How do you grip a surface that is crowded with positive charge but has an oily patch in its midst? This site on the bacterial small ribosomal subunit protein bS20 is rich in arginines, whose long, flexible side chains can pair with carboxylates but are also comfortable in water. Among them lie aromatic and aliphatic side chains and exposed backbone. A binder has to accommodate all of this in one pose.

The target sequence: MPHHKSCIKRVRTSKEQHDRNRAFRSQYRSSIRELRTETNKEEAARKYNHVVSIIDQATSRGLIHKNNAARNKSRLALFVNKLP

The starting design, a 74-residue minibinder: PYKSLEEAMEDAYRRARSAESLDALKQIFLEVQDEYGTSMEAAGIEISEKDEDALNFDEQDAIKDYVFRRLAAQ

Predicted starting complex, target first:
């Protein structure tokens, strides 16, 4: 029955997309956590640039609304700027 | 406007029940994310990283899986 094969394909495709997004989500969370725990301003600025790239990727993938991405970037920039 | 993350999540689930495609579902979550962010900003409330991550990823993944299973069963 082609319906079962089609359903299996759709589930596998959705699972593959879900697994890829989970890996990206882990990277996203990890990059932000590494920035937030950084105490050296120069290293934090470098990590901030990496985090910005990851946030932009999340927006491009449709995972995060662009307005929320902008808010997150602004909040993290303030964190970096307040480091001694 | 939302007063809490729970209200935003409930609205997302309510709207997603009638979603006819994964693309429609993506749009629903993007709209809820925008409205939640706007609501919290207007109230002067800073969204924690945990709450933002929950809205952006965990809830989206969960309801995408639910909607996909429902559509596949048709």
């Amino acid at each position: 029955m082609p319906h079962h094969k089609s359903c299996i394909k759709r589930v596998r495709t959705s699972k593959e997309q879900h697994d890829r997004n989970r890996a990206f989500r882990s990277q996203y969370r990890s990059s932000i956590r590494e920035l937030r725990t950084e105490t050296n301003k120069e290293e934090a600025a470098r990590k901030y640039n990496h985090v910005v790239s990851i946030i932009d990727q999340a927006t491009s993938r449709g995972l995060i609304h662009k307005n929320n991405a902008a808010r997150n970037k602004s909040r993290l920039a303030l964190f970096v700027n307040k480091l001694p | 406007p939302y007063k809490s993350l729970e209200e935003a999540m409930e609205d997302a689930y309510r709207r997603a029940r009638s979603a006819e495609s994964l693309d429609a579902l993506k749009q629903i979550f993007l709209e809820v994310q925008d409205e939640y962010g706007t609501s919290m900003e207007a109230a002067g409330i800073e969204i924690s990283e945990k709450d933002e991550d929950a809205l952006n990823f965990d809830e989206q993944d969960a309801i995408k899986d639910y909607v996909f299973r429902r559509l596949a069963a048709q």

All structures and binding outcomes here are computational estimates, and none has been measured.

Two binder helices form the starting interface. Helix 2 rests Leu30 on target Ile64 and His65, while its Gln33 hydrogen-bonds to the target backbone at Leu63 and His65. Helix 3 brings Phe57 and a series of acidic residues that pair with target arginines. Each round modifies the running best, initially this starting design.

Round 1 tries K50D in helix 3, where binder Lys50 has no lasting contact with the target. The substitution is predicted to weaken binding and is dropped. The variant has no reliable pose, and the contacts do not explain why an extra acid fares poorly against so basic a site.

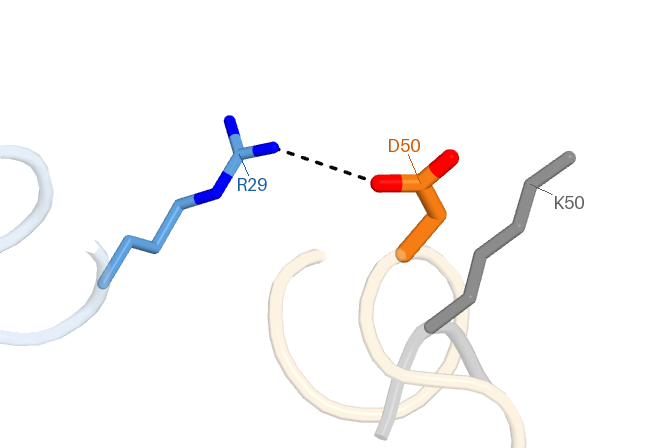
K50D near target Arg29, with the old side chain in gray, the new one in orange and the target in blue. Only one of the repeated predictions is pictured each time, with dashes for its possible hydrogen bonds; the description keeps to bonds found in a majority of the models.

Round 2 combines G37D+D58Y. Binder Gly37, in helix 2, grazes target Asn68 and Arg71, while Asp58, in helix 3, forms salt bridges with target Arg25 and Arg29. The pair underperforms in silico, with no well-defined complex. Crowding at position 37 or lost charge pairing at 58 could be responsible.

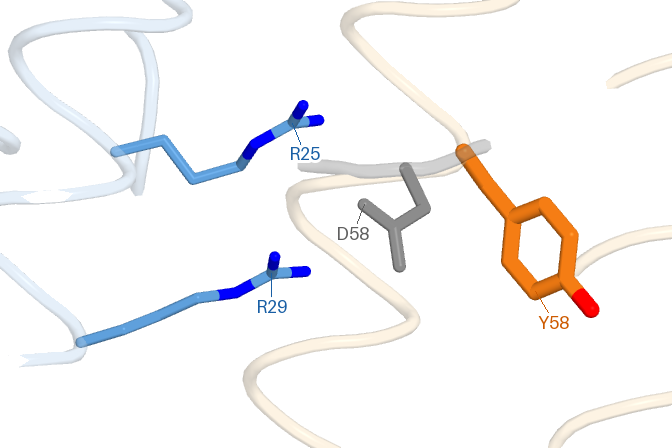
D58Y overlaid on the earlier pose, with target Arg25 and Arg29.

Round 3 tests G37L alone, replacing the glycine that skims target Asn68 and Arg71. This variant is expected to be a weaker binder, and its placement is uncertain. The helix may pass too close to the target here to fit a leucine comfortably.

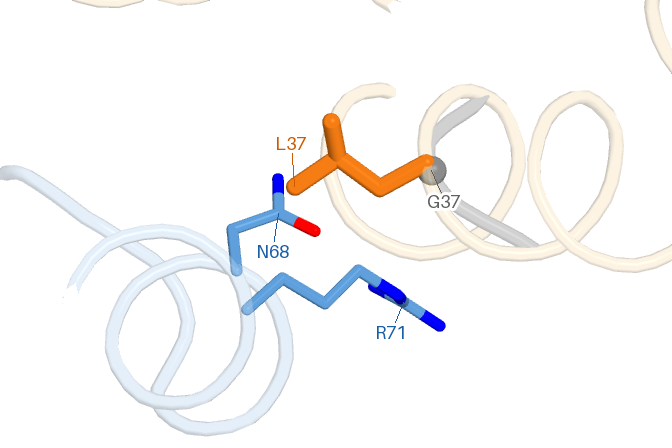
G37L superimposed on the earlier pose beside target Asn68 and Arg71.

In round 4, T38R+K50E replaces binder Thr38, which hydrogen-bonds from helix 2 to target Arg71, and the unengaged Lys50. The combination is predicted to be damaging. No dependable pose emerges. Repulsion between the new arginine and target Arg71 is plausible, although an acid at position 50 has already fared badly by itself.

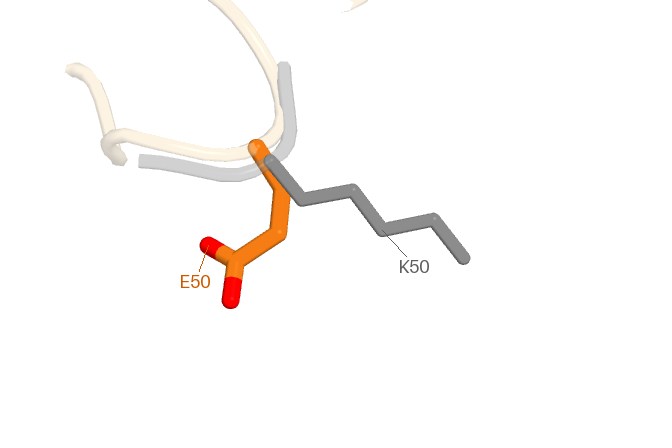
K50E laid onto the earlier pose, with no target residue near enough to draw.

Round 5 makes F57Y+D58E. Binder Phe57 lies against target Arg25, Tyr28 and Leu63, and its neighbor Asp58 pairs with target Arg25 and Arg29. The variant is predicted to bind more weakly, and its contacts cannot be assigned. A tyrosine hydroxyl might be costly to bury, but the longer acid could also contribute.

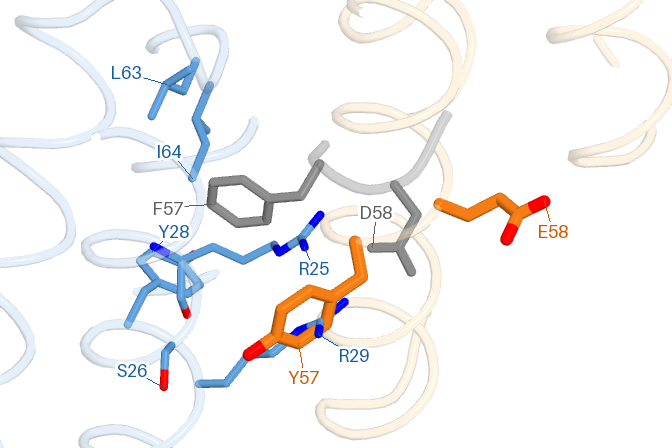
F57Y+D58E on the earlier pose, among target Arg25, Tyr28, Arg29, Leu63 and Ile64.

Round 6 brings G37L+E52L, changing the glycine near target Asn68 and Arg71 along with Glu52, a helix 3 residue salt-bridged to target Arg75. Together they are predicted to weaken binding. The pose is unresolved, and removing a charge partner may add to the trouble seen with G37L alone.

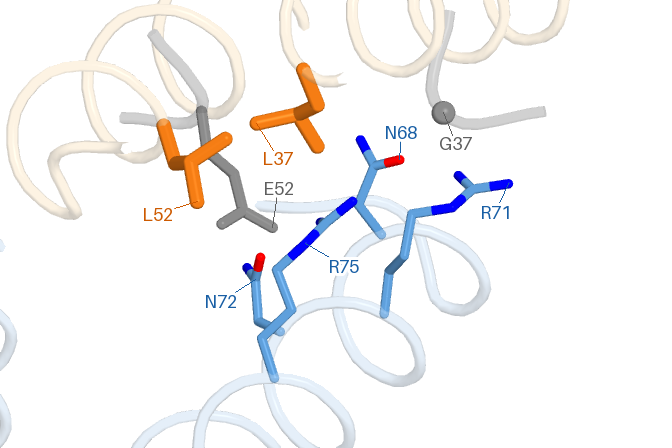
G37L+E52L with target Asn68, Arg71, Asn72 and Arg75.

Round 7 uses F57E to exchange the ring resting on target Arg25, Tyr28 and Leu63 for a carboxylate. It underperforms in silico and yields no convincing pose. Despite the nearby arginines, this position probably prefers a nonpolar surface, a reading that also fits the tyrosine variant.

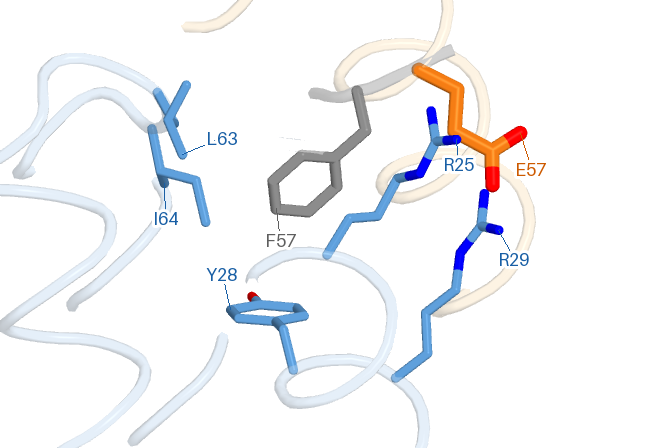
F57E overlaid on the earlier pose, with target Arg25, Tyr28, Arg29, Leu63 and Ile64.

Round 8 alters adjacent binder residues with G37L+T38S. Gly37 brushes target Asn68 and Arg71, and Thr38 hydrogen-bonds to that same arginine. The result is expected to be a weaker binder, so the starting design remains the running best. No clear pose is found. Serine retains a hydroxyl, which makes leucine the likelier culprit.

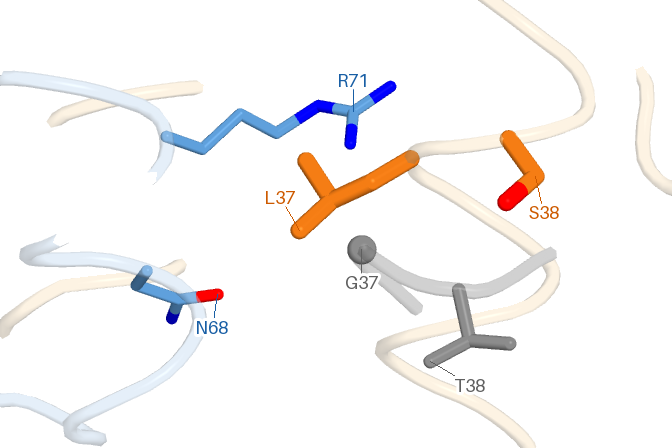
G37L+T38S next to target Asn68 and Arg71.

Round 9 tries N56M in helix 3, where binder Asn56 sits against target Ile64. This substitution is predicted to strengthen binding greatly, and the variant becomes the running best. Met56 reaches target Tyr28 and Leu63 as well as Ile64. A flexible, nonpolar side chain probably suits this patch better than an amide, which must give up hydrogen bonds to water on burial.

The pose also shifts. Binder Glu46 takes over from Glu52 as the salt-bridge partner of target Arg75, binder Gln33 settles against target Ile64, and binder Asp58 loses its bridge to target Arg29. One substitution can thus reorganize contacts well beyond its own neighborhood.

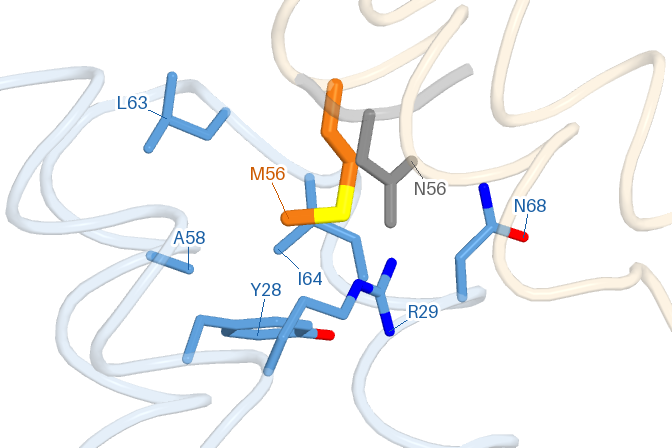
N56M among target Tyr28, Arg29, Ala58, Leu63, Ile64 and Asn68.

Round 10 adds E41Y+E46R to the Met56 design. Binder Glu41 in helix 2 and Glu46 in a loop lie against target Arg71 and Arg75, respectively, each forming a salt bridge. The pair is predicted to be tolerated, with little change, and is not kept. Both new side chains still touch those partners, although binder Arg46 puts positive charge near target Arg36 and Arg75. These two salt bridges may contribute little, or the substitutions may offset each other.

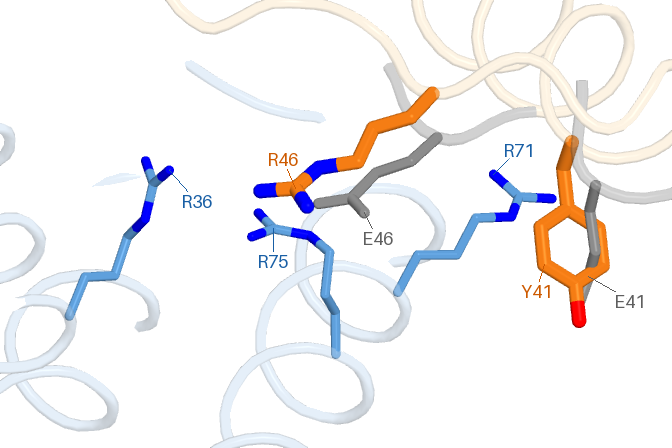
E41Y+E46R with target Arg36, Arg71 and Arg75.

Round 11 makes A54D+D58E in helix 3. Binder Ala54 has no persistent target contact, and Asp58 now pairs with target Arg25. The variant outperforms the running best in silico, and both substitutions are carried forward. Asp54 remains unengaged, while Glu58 bridges to target Arg29 instead. Elsewhere, binder Glu49 gains a salt bridge to target Arg36 and binder Gln60 a hydrogen bond to the target Leu63 backbone, while binder Glu52 lets go of target Arg29 and Asn72. Added negative charge or glutamate's longer reach could help, but their effects cannot be separated.

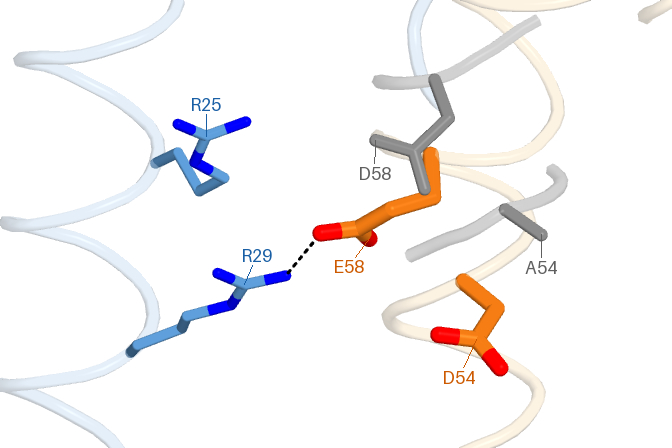
A54D+D58E beside target Arg25 and Arg29.

In round 12, D61N neutralizes a helix 3 aspartate that makes only glancing contact with target Asn21 and Arg25. It is predicted to be severely damaging and is discarded. The variant has no trustworthy pose. Such faint contacts do not explain the loss, though longer-range attraction to the basic target may matter.

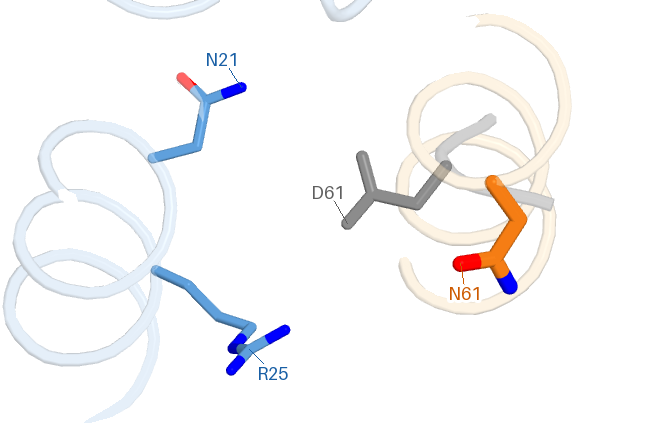
D61N superimposed on the earlier pose near target Asn21 and Arg25.

Round 13 tests E49D+Q60M, also in helix 3. Binder Glu49 pairs with target Arg36, while Gln60 leans on target Leu63 and hydrogen-bonds to its backbone. The variant is predicted to bind more tightly and becomes the running best. Asp49 keeps the salt bridge, and Met60 keeps the packing without the hydrogen bond. Binder Thr38 and Glu52 regain their links to target Arg71 and Arg75, respectively. A shorter acid may be cheaper to immobilize, and methionine may suit the leucine, but neither is tested alone.

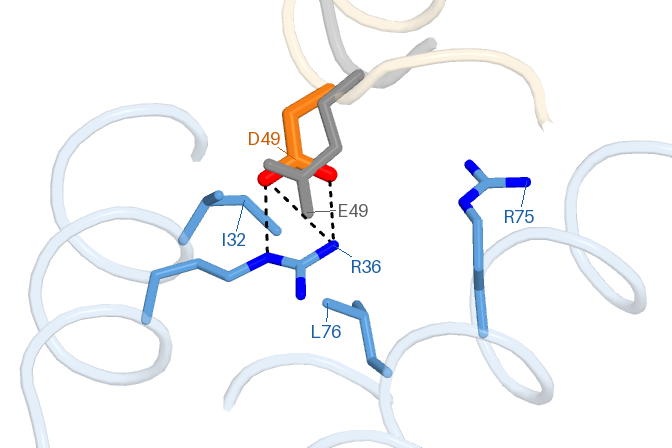
E49D with target Ile32, Arg36, Arg75 and Leu76.

Round 14 tries E52D+M56F. Binder Glu52 is paired with target Arg75, and Met56 nestles against target Tyr28 and Ile64. This design is expected to be a much weaker binder and is set aside. With no secure pose, the cause is uncertain: a rigid ring may not fit where methionine bends, or aspartate may fall short of the arginine.

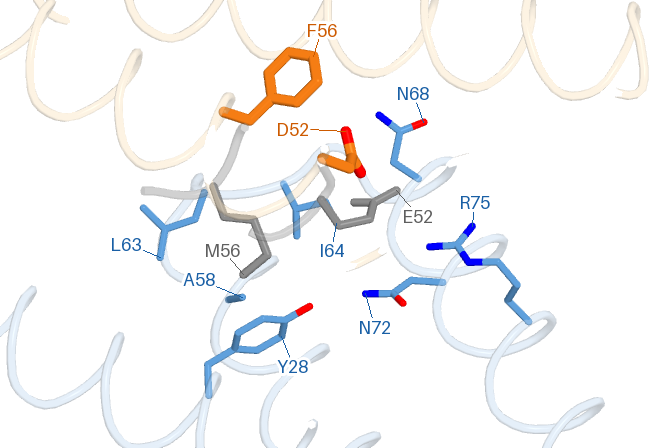
E52D+M56F on the earlier pose, with target residues including Tyr28, Leu63, Ile64 and Arg75.

Round 15 applies G37L to the running best, in which Gly37 still skims target Asn68 and Arg71. It underperforms by a wide margin in silico. Leu37 does contact target Asn68, but the binder moves. Its Glu52 and Asp53 find new partners, while its Gln33 loses a backbone hydrogen bond to target Asn68 and its loop residues Glu46 and Ile47 lose contacts with target Arg75. Making room for leucine seems to cost more than the new contacts repay.

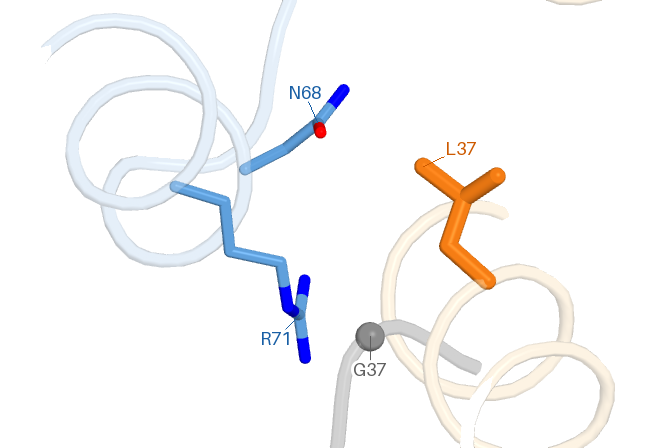
G37L alongside target Asn68 and Arg71.

Round 16 combines E46N+F68I. Binder Glu46 rests on target Arg75, while Phe68 in helix 3, which originally touched target Arg10, Val11 and Ser14, now has no consistent partner. The pair is predicted to weaken binding sharply and is rejected. No reliable pose remains, and the earlier contacts do not account for so large a drop.

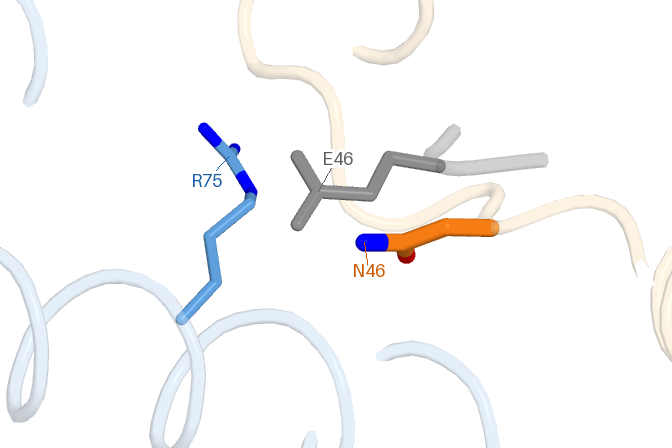
E46N next to target Arg75.

The best design overall carries E49D+A54D+N56M+D58E+Q60M. It has a confidently modelled interface and is predicted to bind far more tightly than the start.

Its sequence: PYKSLEEAMEDAYRRARSAESLDALKQIFLEVQDEYGTSMEAAGIEISDKDEDDLMFEEMDAIKDYVFRRLAAQ

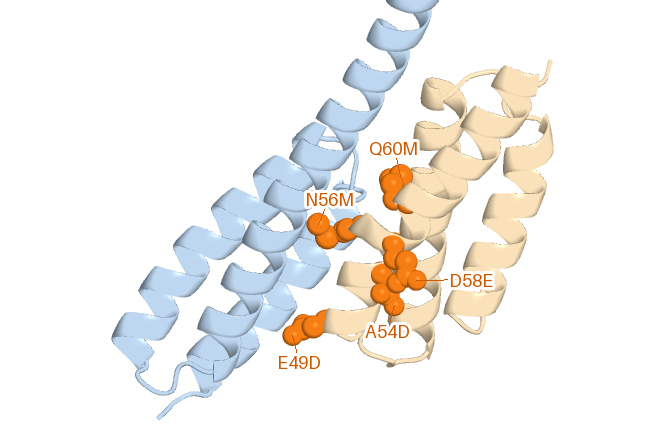
The final complex, with the target in pale blue, the binder in pale orange and side chains that differ from the start as orange spheres.

For this target, the predictions favor a nonpolar center on binder helix 3: Met56 against target Tyr28 and Ile64, Phe57 against target Phe24, Arg25 and Tyr28, and Met60 against target Leu63. Methionine at 56 has the clearest support, as the only gain from a single substitution. Around that center they favor acids, with binder Glu41, Asp49, Glu52 and Asp53 meeting target Arg71, Arg36, Arg75 and Arg29, respectively, although the Glu41 bridge appears replaceable. Helix 2 adds nonpolar packing from Leu30 and hydrogen bonds from the polar Gln33, Asp34 and Thr38.

The predictions argue against bulk at binder position 37, a charge at 57, an acid at 50 and neutralizing Asp61. Evidence against a ring at 56, a hydroxyl at 57 or replacing Glu52 is less direct, since it comes from paired substitutions. The favored binder covers the oily patch with nonpolar side chains, places acids selectively around it, and keeps glycine where helix 2 passes the target closely.